Biochemist: The target is a Fis family transcriptional regulator from Burkholderiaceae, possibly just one domain, and the binder is a 74-residue minibinder.

Target: MSQSAHSRKRRSPRYSRELLLPLPLAATRARSLKFHACLTTVRKGFGSTEHLVELASVMYVSWFLQRAGYGDLPLDEFHAAEQYMEIANRRGALENLWCLDEDGYPFFEHILRLHDRQLDTAPAYAIVQAEGDLRDFINGTAPSPLPPLTSAQAGGATRTP

Starting binder: MIKTLAELIADAIAENGPLEARYDKPFGSFIALLANRSGEEAEEIIAEVFSTRPFPEEAREELRAARERERRRR

Where is the site?

Structural biologist: On a mostly helical surface. The binder's first helix lies against target V53, Y60, M85 and I138, while its second and third reach target L33, A37, T40 and K44. All structures and binding outcomes here are predictions from modelled complexes, not measurements.

Biochemist: For the opening round, I'm thinking about P26→Y in the binder. Worth it?

Structural biologist: Probably not; binding is predicted to fall. P26, in the second helix, has no steady target contact. With tyrosine the complex cannot be placed reliably, so the cause is unclear. Proline stays.

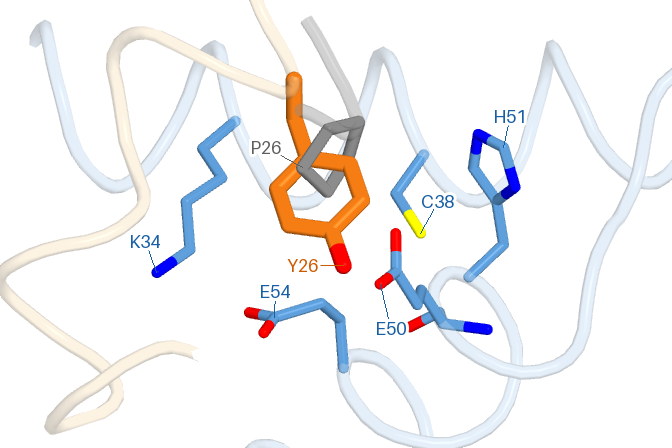
P26→Y, with the old side chain gray, the new one orange, and target K34, E50, H51 and E54 blue. Only one of the repeated predictions is pictured each time, with dashes for its possible hydrogen bonds; the discussion ignores those that don't recur across predictions.

Biochemist: Is R37→K predicted to be a gain-of-affinity substitution?

Structural biologist: No, modelled affinity is essentially unchanged. This loop arginine only grazes target F46, and lysine keeps the charge without a lasting contact, so little seems at stake. We keep arginine.

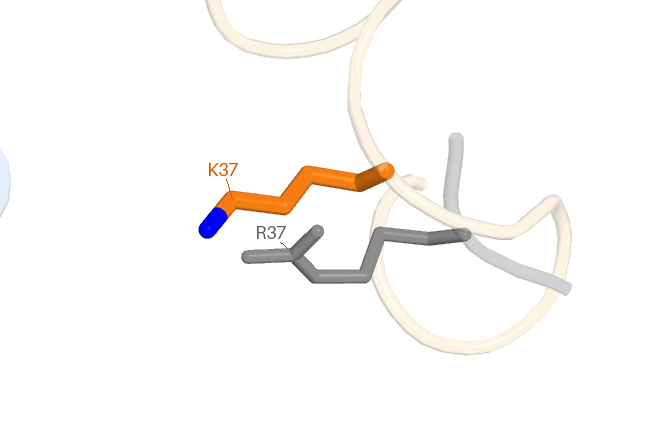
R37→K, with the old binder laid onto the new pose and no target residue near enough to draw.

Biochemist: Does K3→R/F55→M outperform the parent sequence, our best so far?

Structural biologist: No, they are predicted to perform alike. Either residue at loop position 3 makes a backbone hydrogen bond to target N89, and neither at loop position 55 engages the target steadily. The parent sequence stands.

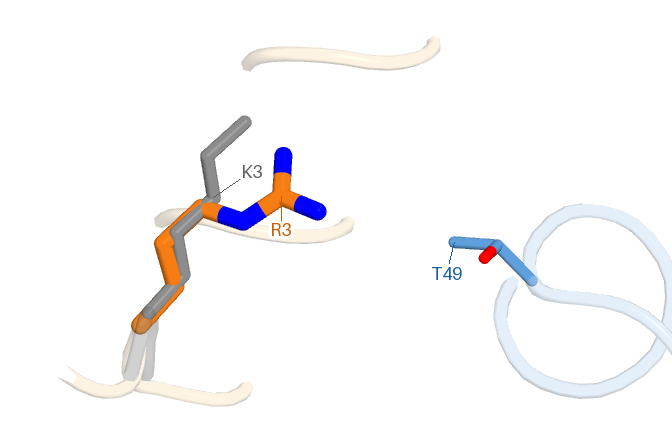
K3→R, shown with target T49.

Biochemist: Is the S29→L variant a poorer binder than the parent sequence?

Structural biologist: No, it is predicted to be a better one. Serine, in the second helix, hardly reaches target H51, whereas leucine packs against E50, H51 and E54. Its larger nonpolar side chain probably covers the histidine ring and the glutamates' carbon stems. L29 carries forward.

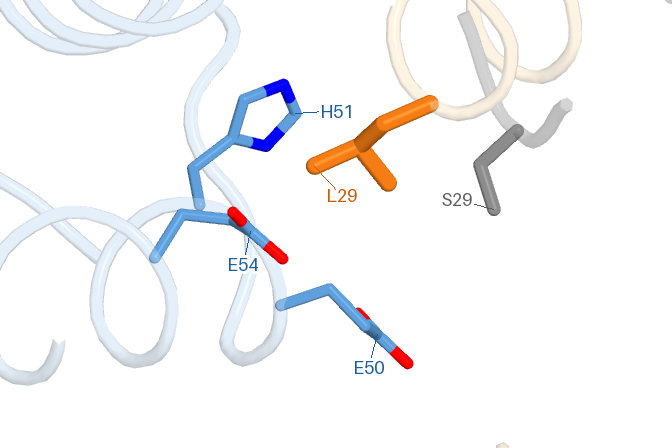
S29→L near target E50, H51 and E54, with the old binder laid onto the new pose.

Biochemist: Might R53→Q make this a weaker binder?

Structural biologist: Not weaker; stronger, by prediction. The loop arginine rests on target L33, while glutamine rests on H36, where a shorter, neutral side chain may fit more easily. The second helix's contacts change too: binder D24 gains a salt bridge to target K34, and binder R22 loses one to target E54. Q53 is kept.

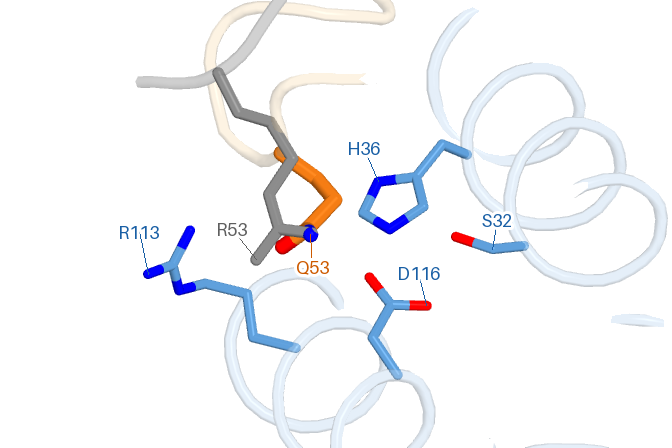
R53→Q near target S32, H36, R113 and D116, with the old binder laid onto the new pose.

Biochemist: Judge R22→M/T52→Q: does binding drop?

Structural biologist: No, it climbs in the prediction. R22 by now has no steady partner, and methionine brushes target V53, E54 and S57. In the third helix, T52 lies against target E109, whereas the longer glutamine hydrogen-bonds to H36 and T40. Those bonds are a plausible cause, but the substitutions arrive together and neither can take the credit. Both stay.

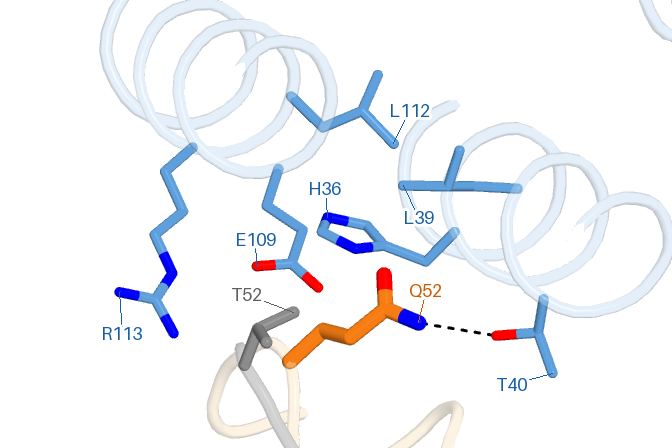
T52→Q, with target H36, T40 and E109 among the neighbours.

Biochemist: Would P26→M/F27→M be worth it?

Structural biologist: Probably, yes; a gain in binding is predicted. The partners stay the same: position 26 now sits on target E50, H51 and E54, and position 27 on L33, K34 and A37. Flexible methionines may fit more closely, and removing proline may steady the helix, though the effects are inseparable. Binder N16 also gains a hydrogen bond to target E50. Both join the parent sequence.

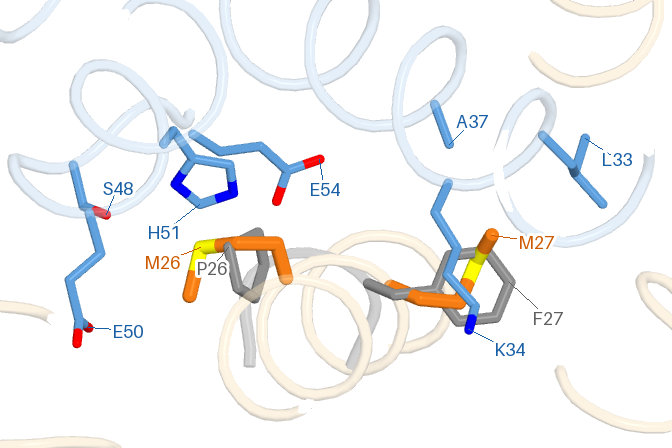
P26→M/F27→M, with target L33, K34, A37, E50, H51 and E54.

Biochemist: Does F55→S raise the predicted affinity?

Structural biologist: No, it reduces the computed affinity. In this parent sequence, F55 covers target S32, L33 and H36; serine merely skims R29. Losing the ring probably exposes that patch, and binder Q53 also loses its hydrogen bond to target D116. F55 remains.

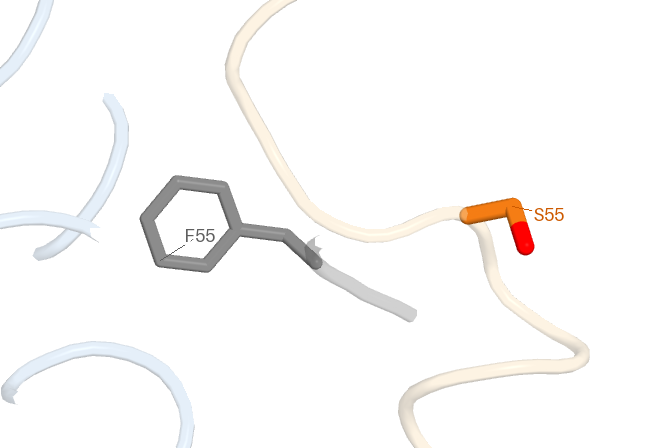
F55→S, with the old binder laid onto the new pose and no target residue near enough to draw.

Biochemist: Does N16→Y/M26→K outperform the parent sequence?

Structural biologist: No, it is predicted to underperform badly. Tyrosine, in the first helix, preserves the hydrogen bond to target E50 and adds packing. Lysine touches E50 but gives up methionine's contacts with H51 and E54. Nearby acids evidently don't guarantee that a positive charge helps, though either substitution could be responsible. Neither is kept.

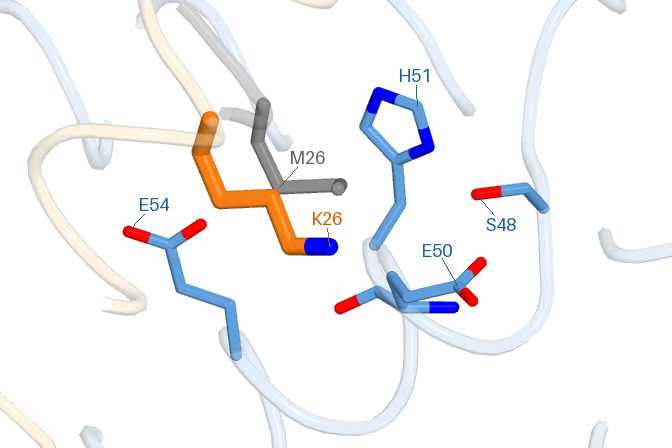
M26→K beside target S48, E50, H51 and E54.

Biochemist: Is E20→Q/F55→T a poorer binder?

Structural biologist: Yes, a far poorer one in the models. Binder E20 forms salt bridges with target R31 and K34, which neutral glutamine cannot do, and threonine loses F55's packing. Both losses could contribute, so the parent sequence stands.

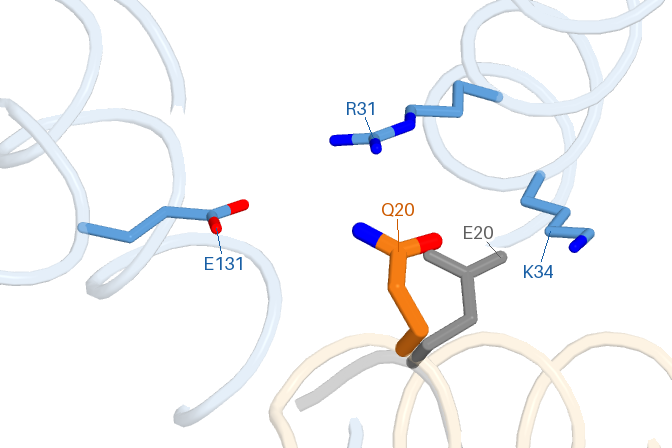
E20→Q beside target R31, K34 and E131.

Biochemist: I wonder whether K25→L weakens binding.

Structural biologist: Yes, it is predicted to be much weaker. Binder K25, in the second helix, lies along target E50 and pairs with its charge; leucine finds no steady contact. The polar links from binder N16 and E20 disappear too, suggesting that lysine helps position a wider network. K25 stays.

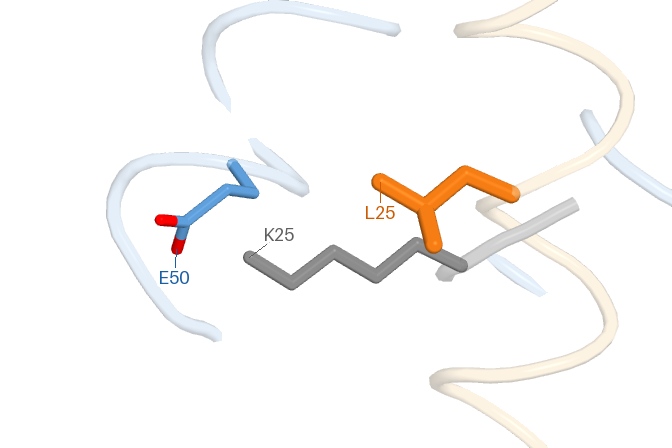
K25→L beside target E50.

Biochemist: Judge L8→A/E48→R: does binding drop?

Structural biologist: Yes, predicted binding drops steeply. L8, in the first helix, packs against target T49 and N89, while the smaller alanine only grazes V53 and N89. In the third helix, reversing E48's charge removes its salt bridge to target K44. The blame can't be divided, and both are discarded.

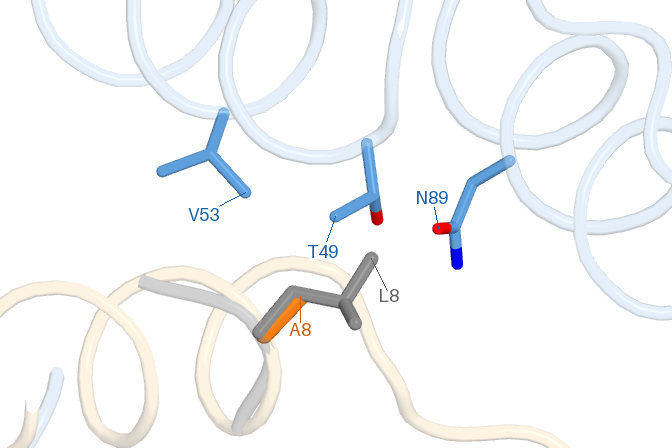
L8→A near target T49, V53 and N89.

Biochemist: How about L19→K? Worth it?

Structural biologist: Probably not; a large fall in binding is predicted. Leucine, in the second helix, lightly touches target S57 and L134. Lysine gains a salt bridge to target E131 but sits near the positive R31, and binder E20 loses its bridges to R31 and K34. The disruption seems to outweigh the new pairing. We keep leucine.

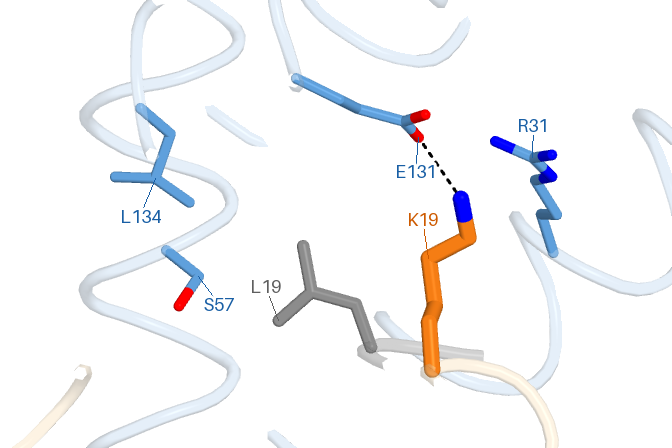
L19→K among target R31, S57, E131 and L134.

Biochemist: Is A10→G expected to gain affinity?

Structural biologist: No, predicted affinity is about the same. Glycine loosens the first helix's contact with target I138, and binder A6 loses its own contact there, so this bit of packing appears dispensable. Alanine stays.

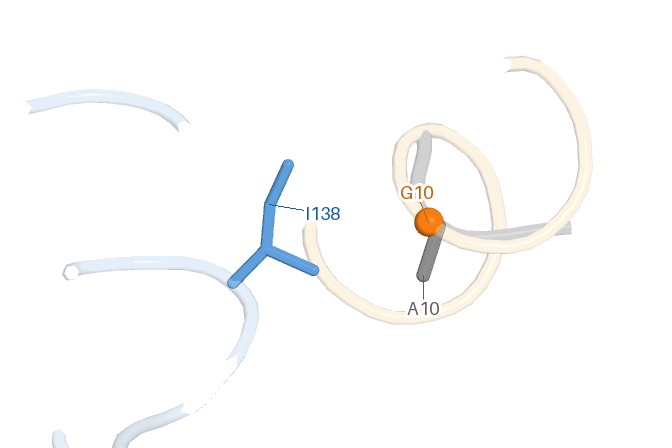
A10→G beside target I138.

Biochemist: Does E20→R/E48→F outperform the parent sequence?

Structural biologist: No, their predicted binding is similar. Arginine trades E20's salt bridges for a like charge near target R31. Phenylalanine gives up the bridge to target K44 and only brushes T40 and R43. The contacts don't explain why this costs so little. Neither is adopted.

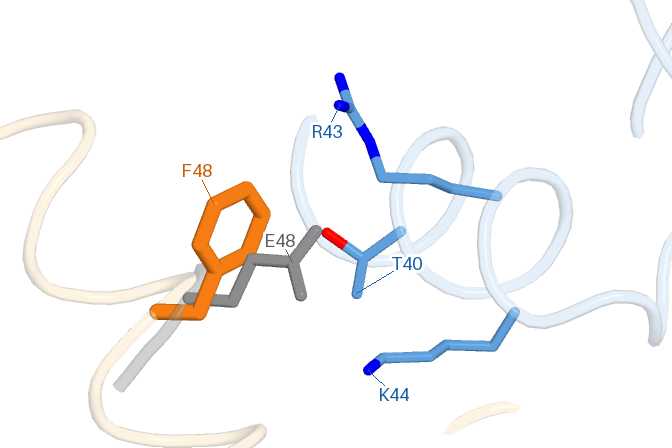
E48→F near target T40, R43 and K44.

Biochemist: Is M22→R/M26→T a poorer binder?

Structural biologist: Yes, much poorer by prediction. M22 packs against target V53 and E54, and arginine makes no steady contact. Threonine keeps M26's partners and even hydrogen-bonds to E54, but binder E20 leaves target R31 and K34 for R135. Lost nonpolar packing may matter, though neither substitution is isolated. Both methionines remain.

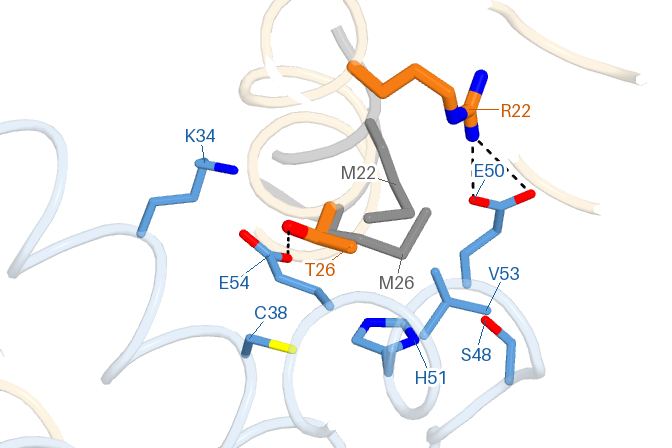
M22→R/M26→T, with target K34, E50, H51, V53 and E54.

Biochemist: Might E20→R/L29→V make the binder weaker?

Structural biologist: Yes, far weaker in the prediction, and without a trustworthy pose. The parent sequence has E20 paired with target R31 and K34, and L29 against target H51. Since E20→R is tolerated alongside E48→F, suspicion falls on the shorter valine or this combination, but that is uncertain. Neither carries forward.

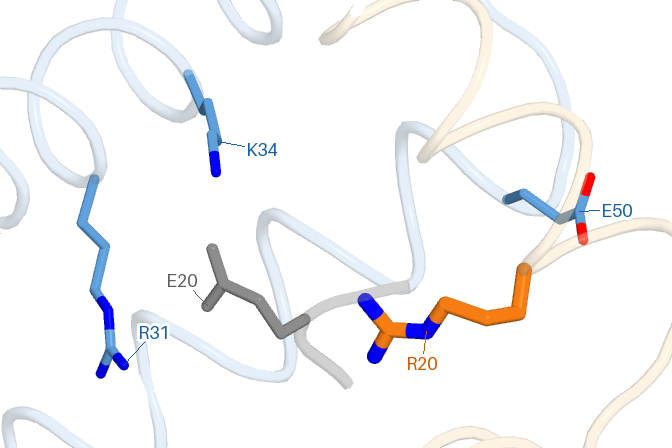
E20→R near target R31, K34 and E50, with the variant laid onto the earlier design's pose.

Biochemist: Judge L5→Y: does binding drop?

Structural biologist: Yes, it drops in the models. Leucine, in the first helix, packs against target M85, E86 and N89. Tyrosine leaves E86, reaches L52, V53 and A56, and hydrogen-bonds to the backbone of M85 and N89. That richer set of contacts doesn't explain the loss; perhaps the ring crowds the site. L5 stays.

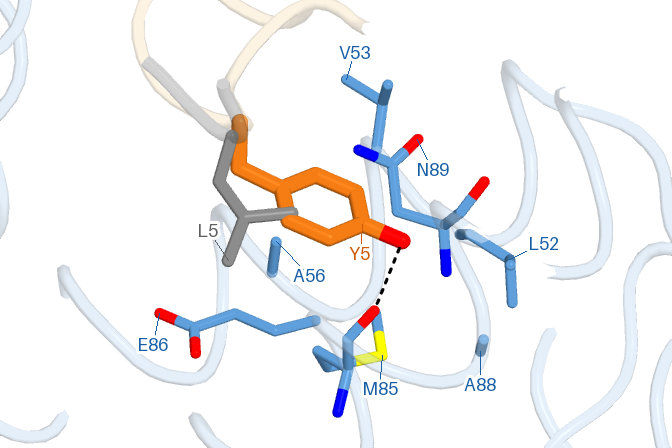
L5→Y among target L52, V53, A56, M85, E86 and N89.

Biochemist: Which design comes out best overall?

Structural biologist: The one carrying R22→M/P26→M/F27→M/S29→L/T52→Q/R53→Q. It is predicted to bind far better than the starting binder, with a confidently modelled interface.

Final binder: MIKTLAELIADAIAENGPLEAMYDKMMGLFIALLANRSGEEAEEIIAEVFSQQPFPEEAREELRAARERERRRR

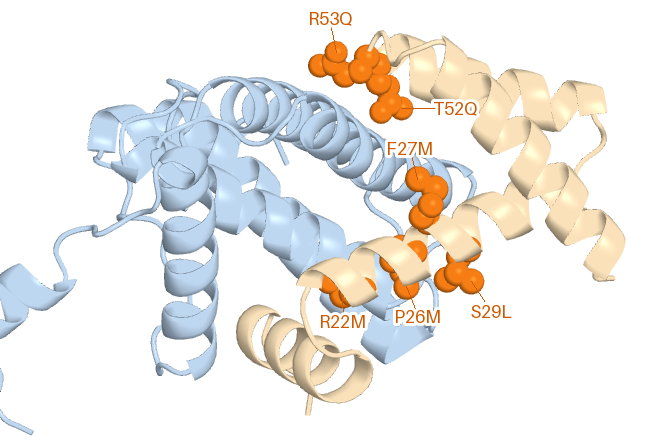
The final complex, with the target pale blue, the binder pale orange and side chains differing from the start as orange spheres.

Biochemist: So what does this target want from a binder?

Structural biologist: The predictions favor nonpolar packing supported by well-placed polar groups. In the binder's first helix, aliphatic L5, L8 and I9 cover the target surface around T49, V53, Y60 and M85. In the second, they favor leucine at 29 against target H51, and methionines at 22, 26 and 27 over target V53, E54, L33 and A37, although the methionines come only from paired substitutions. Binder F55 supplies a ring over target S32, L33 and H36.

Among polar groups, they favor lysine at binder position 25 for target E50, and glutamines at 52 and 53 for target H36, T40 and D116. Binder E20 and E48 pair with positive target residues, but one variant replaces both without a predicted penalty.

They argue against shrinking binder F55, removing K25's charge, putting lysine at 19 beside target R31, or placing tyrosine at 5 or, less certainly, 26. An extra hydrogen bond or salt bridge does not by itself improve predicted binding; the packing and charge pairs around it seem to matter as much.